# Editing a minibinder against a Roadblock/LC7 protein

The target is a Roadblock/LC7 domain-containing protein from Epibacterium ulvae.

Target sequence: MTPQRSRRAIEQELTAIRASAMGCGLVAFGDLKTQSVLAESRDAIWKGAQLERLFTEACQALSLLEHVAGQPDHLVALAPDEARIFVRHRHDIIMLAGADLTEMQALIPKVRDILHIGAT

Starting binder: METYTVEMTFEKVNEDQAREIARIAAKFSGKKVLSISHELRELPPEDPNKPPRYHVRVTITVEED

Modelled complex:
């Protein structure tokens, strides 16, 4: 039986992750099938519509990748001033976004714990 | 002109698949794509009992807004 987590519990975990790295301004959890954000923690500069758009586009791209070569463990997207990391387990996705790739990459083990990657 | 980089690691990818992955990865920029290039590299396995993995780096040049 898979333990069921509440939205509040998930958002507390996301906030703890975001707070542990000064260079991370967004942590979002969502569903690949519905392409929807289910829980999030973000700095005030992030707009909800911007988050939803990026998450939807990422889900569409990840779905296309499955038809080509399977799913990567995680995906890193780098622009000059912003890094984004997407971690997927089954249909669950966590998105990180912020200014410092190195700090955000260090968060990946905590993100994998939330997604139960490597349990059992 | 701006440059985006997308990096991914897969269990198995050949060159033809890497090219299609590069096309899909370009969607992450959200801008008009001017050029796409990729690099495919085999990584040594973390565990000698596991197959090697493959790293794809995609470089995307886009039009500035």
């Amino acid at each position: 039986m898979t333990p069921q987590r509440s939205r509040r519990a998930i958002e507390q975990e996301l906030t703890a992750i975001r707070a542990s790295a000064m260079g991370c301004g967004l942590v979002a959890f969502g569903d690949l099938k519905t392409q929807s954000v289910l829980a999030e923690s973000r700095d005030a500069i992030w707009k909800g519509a911007q988050l939803e758009r990026l998450f939807t586009e990422a889900c569409q791209a990840l779905s296309l990748l499955e038809h080509v070569a399977g799913q990567p463990d995680h995906l890193v997207a780098l622009a000059p001033d912003e890094a984004r990391i997407f971690v997927r387990h089954r249909h669950d996705i966590i998105m990180l976004a912020g200014a410092d790739l190195t700090e955000m990459q260090a968060l990946i083990p905590k993100v994998r714990d939330i997604l139960h990657i490597g349990a059992t | 002109m701006e440059t985006y980089t997308v990096e991914m690691t897969f269990e198995k990818v050949n060159e033809d698949q890497a090219r299609e992955i590069a096309r899909i990865a370009a969607k992450f920029s959200g801008k008009k794509v001017l050029s796409i290039s990729h690099e495919l590299r085999e990584l040594p396995p973390e565990d000698p009992n596991k197959p090697p993995r493959y790293h794809v780096r995609v470089t995307i040049t886009v039009e500035e807004d």

Every structure and binding outcome here comes from prediction, and none is measured.

## Design 1: E7K+I24F

Problem: What happens if the binder reverses a charge on its first strand and gains an aromatic ring on its helix?

Solution: With E7K+I24F, predicted affinity decreases sharply. In the starting binder, E7 makes a backbone hydrogen bond with target V76, and I24 rests against target A61, L64 and L65. The edited binder cannot be placed reliably on the target, so there are no new contacts to interpret, and neither edit can be singled out. Both are discarded.

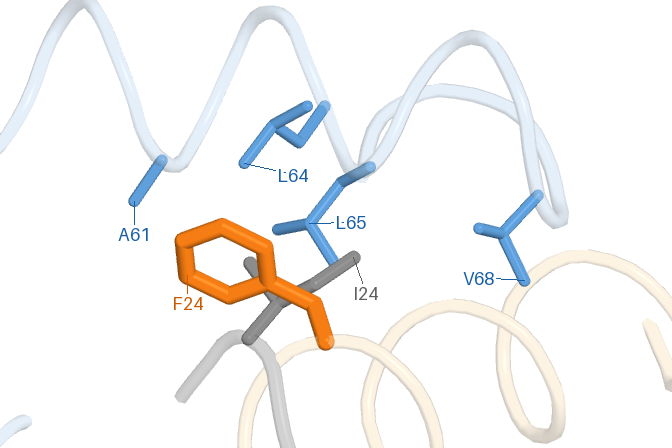
I24F is overlaid on the starting pose near target A61, L64, L65 and V68, with the old side chain gray, the new one orange and target residues blue. Each close-up shows one of several predicted models, with close polar atoms joined by dashes; the discussion ignores those that don't recur across predictions.

## Design 2: T5I

Problem: Does it matter if a threonine on the binder's first strand becomes the more hydrophobic isoleucine?

Solution: T5I leaves predicted affinity about the same. Both residues lie against target L78 and form a backbone hydrogen bond with it. Both also branch at the beta carbon, a shape that suits strands, which may make them interchangeable here. The starting binder remains the best design so far.

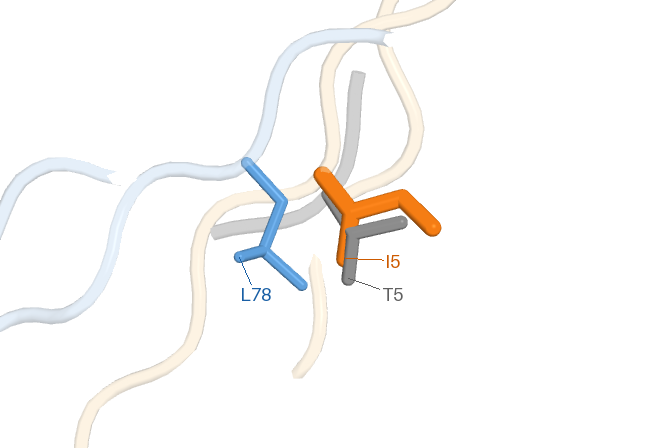
T5I is shown beside target L78.

## Design 3: F28M

Problem: How does the binder fare with a flexible methionine in place of a ring on its helix?

Solution: Predicted affinity increases with F28M. Like the phenylalanine, the methionine contacts target A58, A61, L75 and F86, a hydrophobic patch spanning helix and sheet. Since the partners are unchanged, the gain may come from a bendable chain fitting among them more comfortably than a rigid ring. F28M is carried forward.

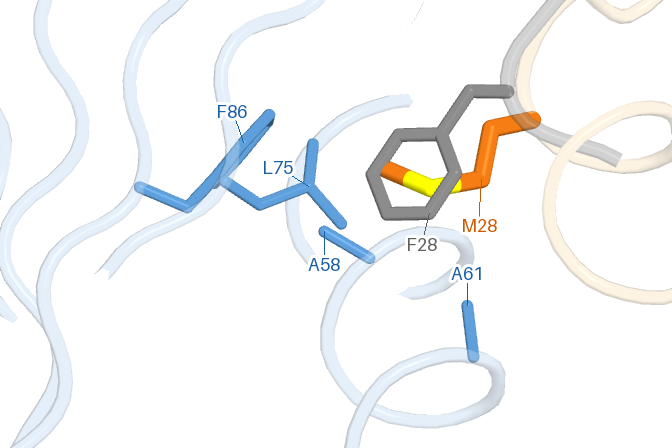
F28M is shown among target A58, A61, L75 and F86.

## Design 4: T9H

Problem: What does histidine do in place of T9 on the binder's first strand?

Solution: T9H decreases predicted affinity. The threonine's backbone hydrogen-bonds to that of target D73, whereas the histidine loses this bond and only grazes target P72. Histidine favors strands less than threonine does, so it may loosen this end of the pairing between the chains. T9 stays.

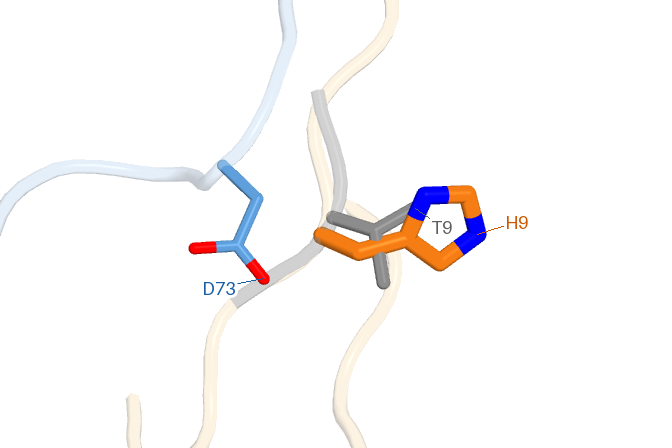
T9H is shown with target D73.

## Design 5: E2L

Problem: What follows from making a charged residue near the binder's N-terminus hydrophobic?

Solution: Predicted affinity decreases with E2L. The glutamate has no consistent partner in the best design so far, while the leucine reaches target P80. That added contact does not explain the decline, but it shows that touching more of the target is no guarantee of a gain. The edit is dropped.

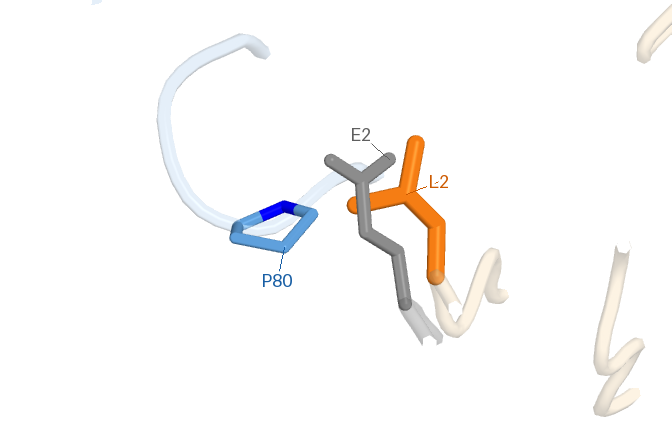
E2L is shown near target P80.

## Design 6: G30R

Problem: What if a glycine in a binder loop becomes a long, positively charged arginine?

Solution: G30R brings a decrease in predicted affinity. Where the glycine only brushes target E57, the arginine lies against it and forms a salt bridge. However, binder M28 loses contact with target A58. Disturbed packing, or the loss of glycine's backbone freedom, may cost more than the charge pair returns. G30 is retained.

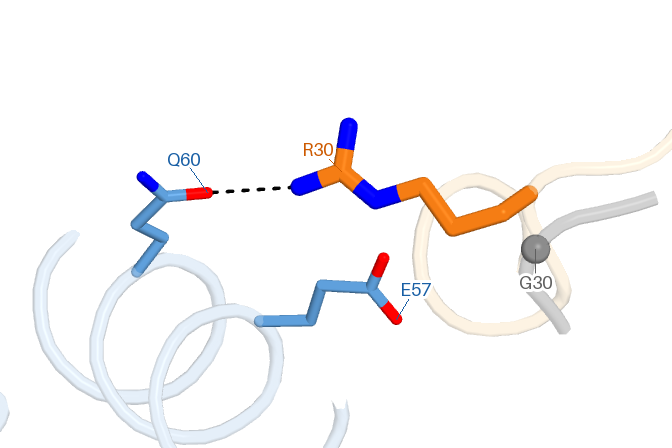
G30R is shown with target E57 and Q60.

## Design 7: T5I+E7L

Problem: How do two polar-to-hydrophobic edits on the binder's first strand work together?

Solution: With T5I+E7L, predicted affinity increases. In the best design so far, T5 and E7 contribute only backbone hydrogen bonds, to target L78 and V76 respectively. I5 and L7 keep these and add side-chain packing against the same residues, although binder V6 loses contact with target A77.

Hydrophobic neighbors across paired strands can shield one another from water, a plausible source of the gain. The neutral result for T5I in Design 2 points toward E7L or the combination, but E7L is not tested alone. Both edits join F28M.

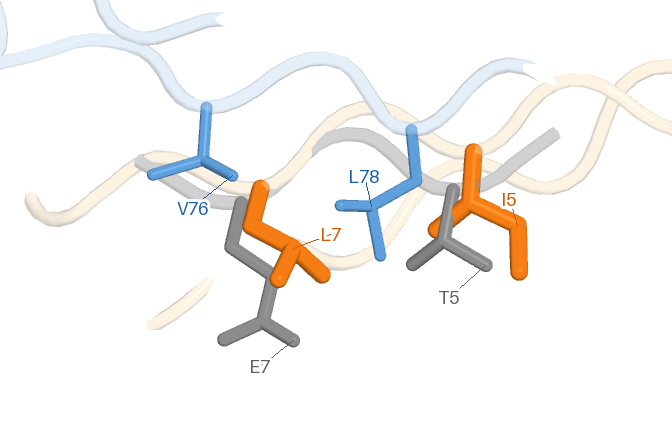
T5I+E7L is shown alongside target V76 and L78.

## Design 8: T9H

Problem: How does histidine at binder position 9 behave now that the strand carries I5 and L7?

Solution: T9H again decreases predicted affinity. The backbone hydrogen bond with target D73 disappears, leaving only glancing contacts with target P72, D73 and H74. The same loss in two backgrounds strengthens the inference that this bond matters. The binder keeps T9.

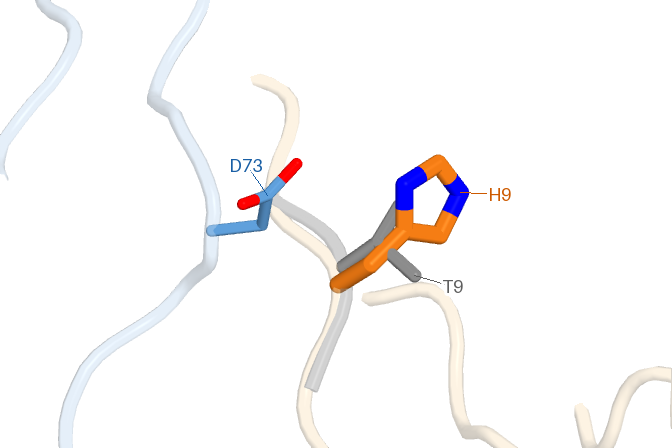
T9H is drawn next to target D73.

## Design 9: V6A+F10I

Problem: What is the effect of shrinking two hydrophobic side chains on the binder's first strand?

Solution: Predicted affinity decreases steeply with V6A+F10I. V6 sits against target L75, but alanine hardly reaches it or its neighbors. F10 spans the target loop A69, G70, Q71 and P72, while isoleucine holds only A69 and P72. Thinner packing is the likely cause, though the share of each edit is unknown. Neither is kept.

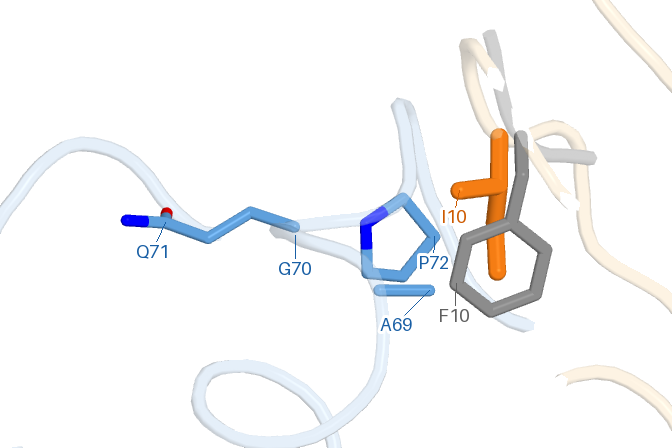
F10I is shown with target A69, G70, Q71 and P72.

## Design 10: E20A

Problem: What changes when a glutamate on the binder's helix is trimmed to alanine?

Solution: Predicted affinity holds roughly steady with E20A. Alanine still touches target V68, suggesting that the contact needs neither glutamate's charge nor its length. Binder Y4 and I21 pick up contacts with target L78 and A69 respectively, without clear benefit. The edit is not adopted.

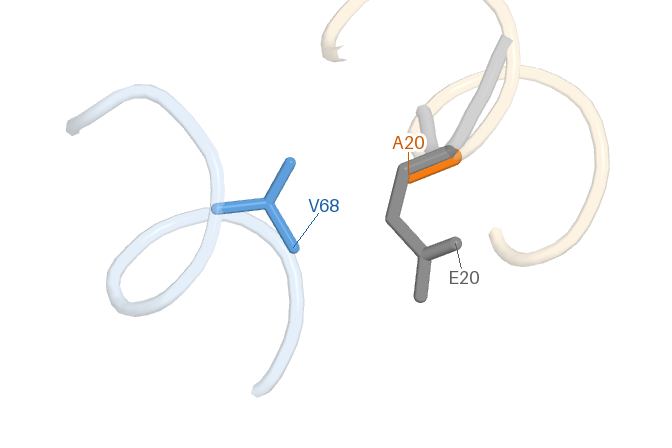
E20A is shown beside target V68.

## Design 11: E20M

Problem: What about a long, nonpolar methionine at the same binder position?

Solution: E20M also leaves predicted affinity essentially unchanged. Methionine meets target V68 as glutamate does, and binder I21 again gains target A69. With three quite different side chains performing alike, position 20 appears tolerant. The best design so far keeps E20.

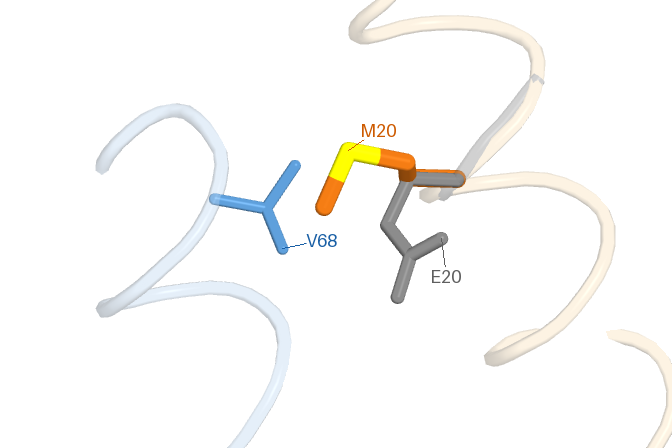
E20M is shown beside target V68.

## Design 12: V13Y

Problem: How does the binder respond when a loop valine becomes tyrosine?

Solution: V13Y causes a large decrease in predicted affinity. The valine lightly touches target A69, while the tyrosine finds no lasting partner. Binder Y4 and I21 gain contacts with target L78 and A69, but binder E11 now sits close to target D73. Repulsion between these acidic residues may contribute, perhaps because the loop shifts to accommodate the ring. V13 stays.

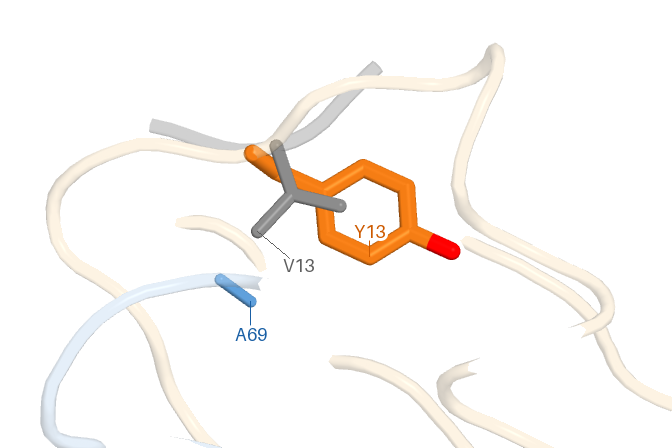
V13Y is shown with target A69.

## Design 13: L7I+M8V

Problem: What comes of placing beta-branched residues at two adjacent positions on the binder's first strand?

Solution: Predicted affinity decreases greatly with L7I+M8V. I7 preserves the backbone hydrogen bond with target V76 but loses leucine's packing against it. V8 keeps methionine's partners, target P72 and L75, and adds L65, while binder I21 gains target V68. The lost V76 packing or a poorer fit of the short valine could be responsible, and this design cannot separate them. Both edits are dropped.

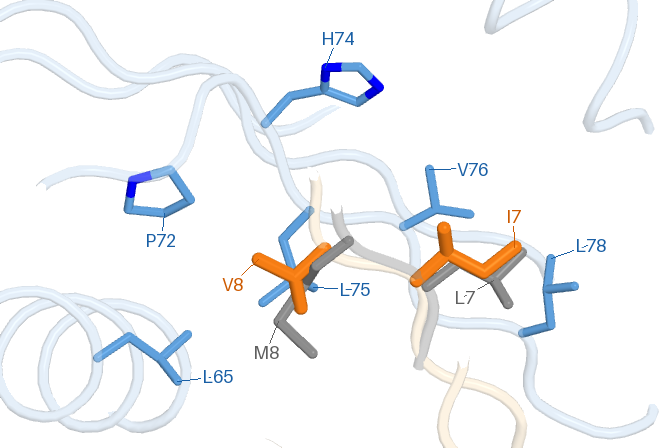
L7I+M8V is shown with target L65, P72, H74, L75, V76 and L78.

## Design 14: T9I+F10Y

Problem: What if binder position 9 becomes hydrophobic while the neighboring ring gains a hydroxyl?

Solution: T9I+F10Y decreases predicted affinity. Unlike histidine, isoleucine maintains the backbone hydrogen bond with target D73. Tyrosine retains target A69, Q71 and P72 but loses G70, while binder V13 and I21 gain packing against target A69 and V68 respectively. The ring may sit less well on the target loop, although T9I could also carry a cost. Neither edit goes forward.

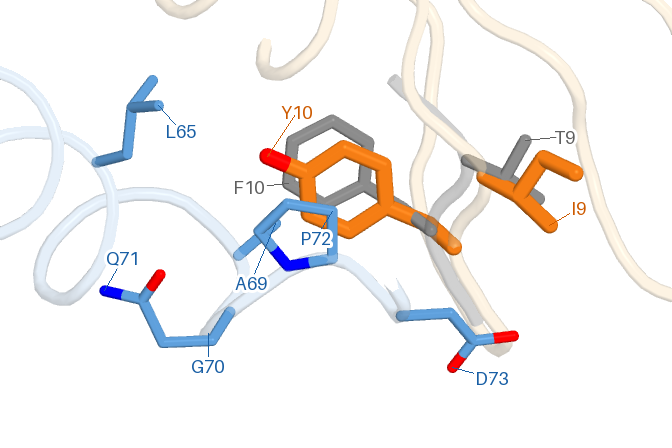
T9I+F10Y is shown with target L65, A69, G70, Q71, P72 and D73.

## Design 15: Q17P+S29M

Problem: What do a proline and a methionine do in the binder's helix?

Solution: With Q17P+S29M, predicted affinity decreases sharply. Q17 touches target V68 and hydrogen-bonds to its backbone, whereas proline keeps only the packing. S29 has no stable target contact, and methionine merely skims target A77. Elsewhere, binder V6 replaces Y4 against target A77, and binder I21 gains target A69.

Proline cannot donate a hydrogen bond and often distorts helices, making it a plausible cause, though its effect is not isolated. Both edits are discarded.

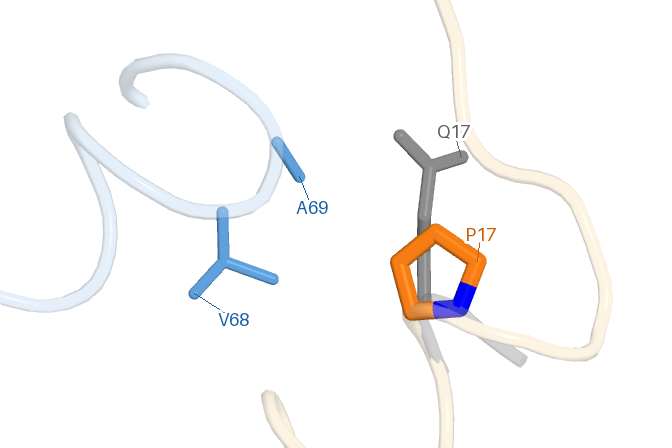
Q17P is shown near target V68 and A69.

## Design 16: E2K+I5A

Problem: How does a charge reversal near the binder's N-terminus combine with a smaller side chain at position 5?

Solution: A large decrease in predicted affinity follows E2K+I5A. In the best design so far, E2 now rests against target P80, but lysine gives this up and only grazes target D81. A5 keeps both the backbone bond and the contact with target L78. Alanine's smaller surface and weaker strand preference may matter, as may the lost P80 contact. E2 and I5 remain.

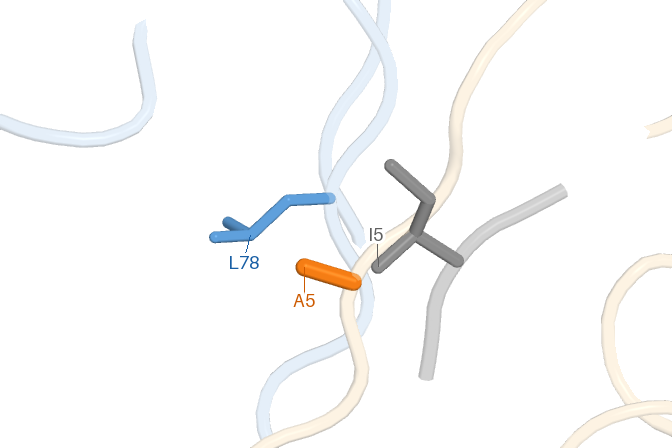
I5A is shown beside target L78.

## Design 17: R19K

Problem: Does exchanging one positive residue for another on the binder's helix make a difference?

Solution: Predicted affinity is about the same with R19K. Neither side chain makes a sustained contact with the target, and the charge is preserved, so the interface probably feels little change. The edit is not carried forward.

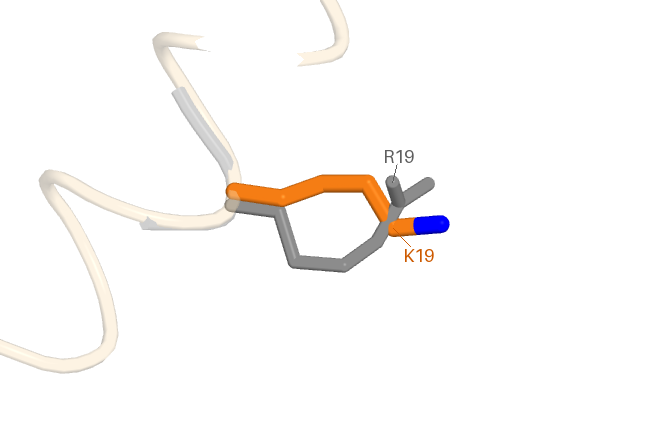
R19K is shown with no target residue near enough to draw.

## Design 18: Y4F

Problem: What happens when the tyrosine on the binder's first strand loses its hydroxyl?

Solution: Y4F increases predicted affinity. Tyrosine contacts target A77 and A79, and phenylalanine keeps both while adding L78. These residues are all nonpolar, so a ring with no polar group to satisfy may settle against them more easily. The edit is kept.

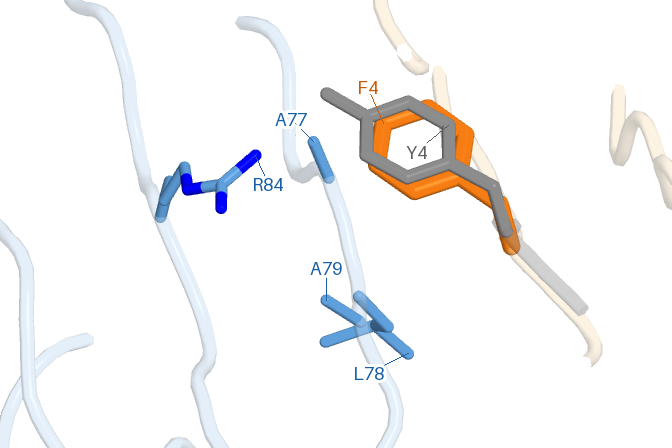
Y4F is shown with target A77, L78, A79 and R84.

## The design with Y4F+T5I+E7L+F28M

Design 18 is the best overall. Its predicted affinity is far higher than the starting binder's, and its interface is modelled with confidence.

Final binder: METFIVLMTFEKVNEDQAREIARIAAKMSGKKVLSISHELRELPPEDPNKPPRYHVRVTITVEED

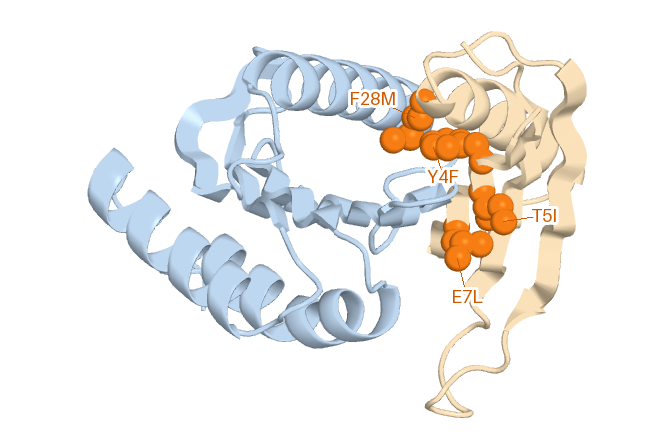
The whole complex shows the target in pale blue and the binder in pale orange, with the side chains of Y4F+T5I+E7L+F28M as orange spheres.

## What this target wants from a binder

The predictions favor a binder strand that pairs with the target's sheet, with backbone hydrogen bonds from binder positions 5, 7 and 9 to target L78, V76 and D73. Along it they prefer hydrophobic side chains of particular shapes: F4 against target A77 to A79, I5 against L78, V6 against L75, L7 against V76, M8 against P72 and L75, and F10 across the loop from A69 to P72. Threonine suits position 9.

On the binder's helix, the favored design places flexible M28 among target A58, A61, L75 and F86, and aliphatic I21 and I24 against the target helix around L65. Binder Q17 hydrogen-bonds to the backbone of target V68, and binder R53, never edited, forms a salt bridge with target D73. Binder positions 19 and 20 tolerate the edits tried.

The predictions disfavor leucine at binder position 2, histidine at 9, tyrosine at 13 and arginine at 30. Paired edits also suggest, less directly, avoiding smaller side chains along the strand, proline in the helix, and the combination E7K+I24F. Overall, they favor refining the hydrophobic fit while keeping the backbone pairing intact.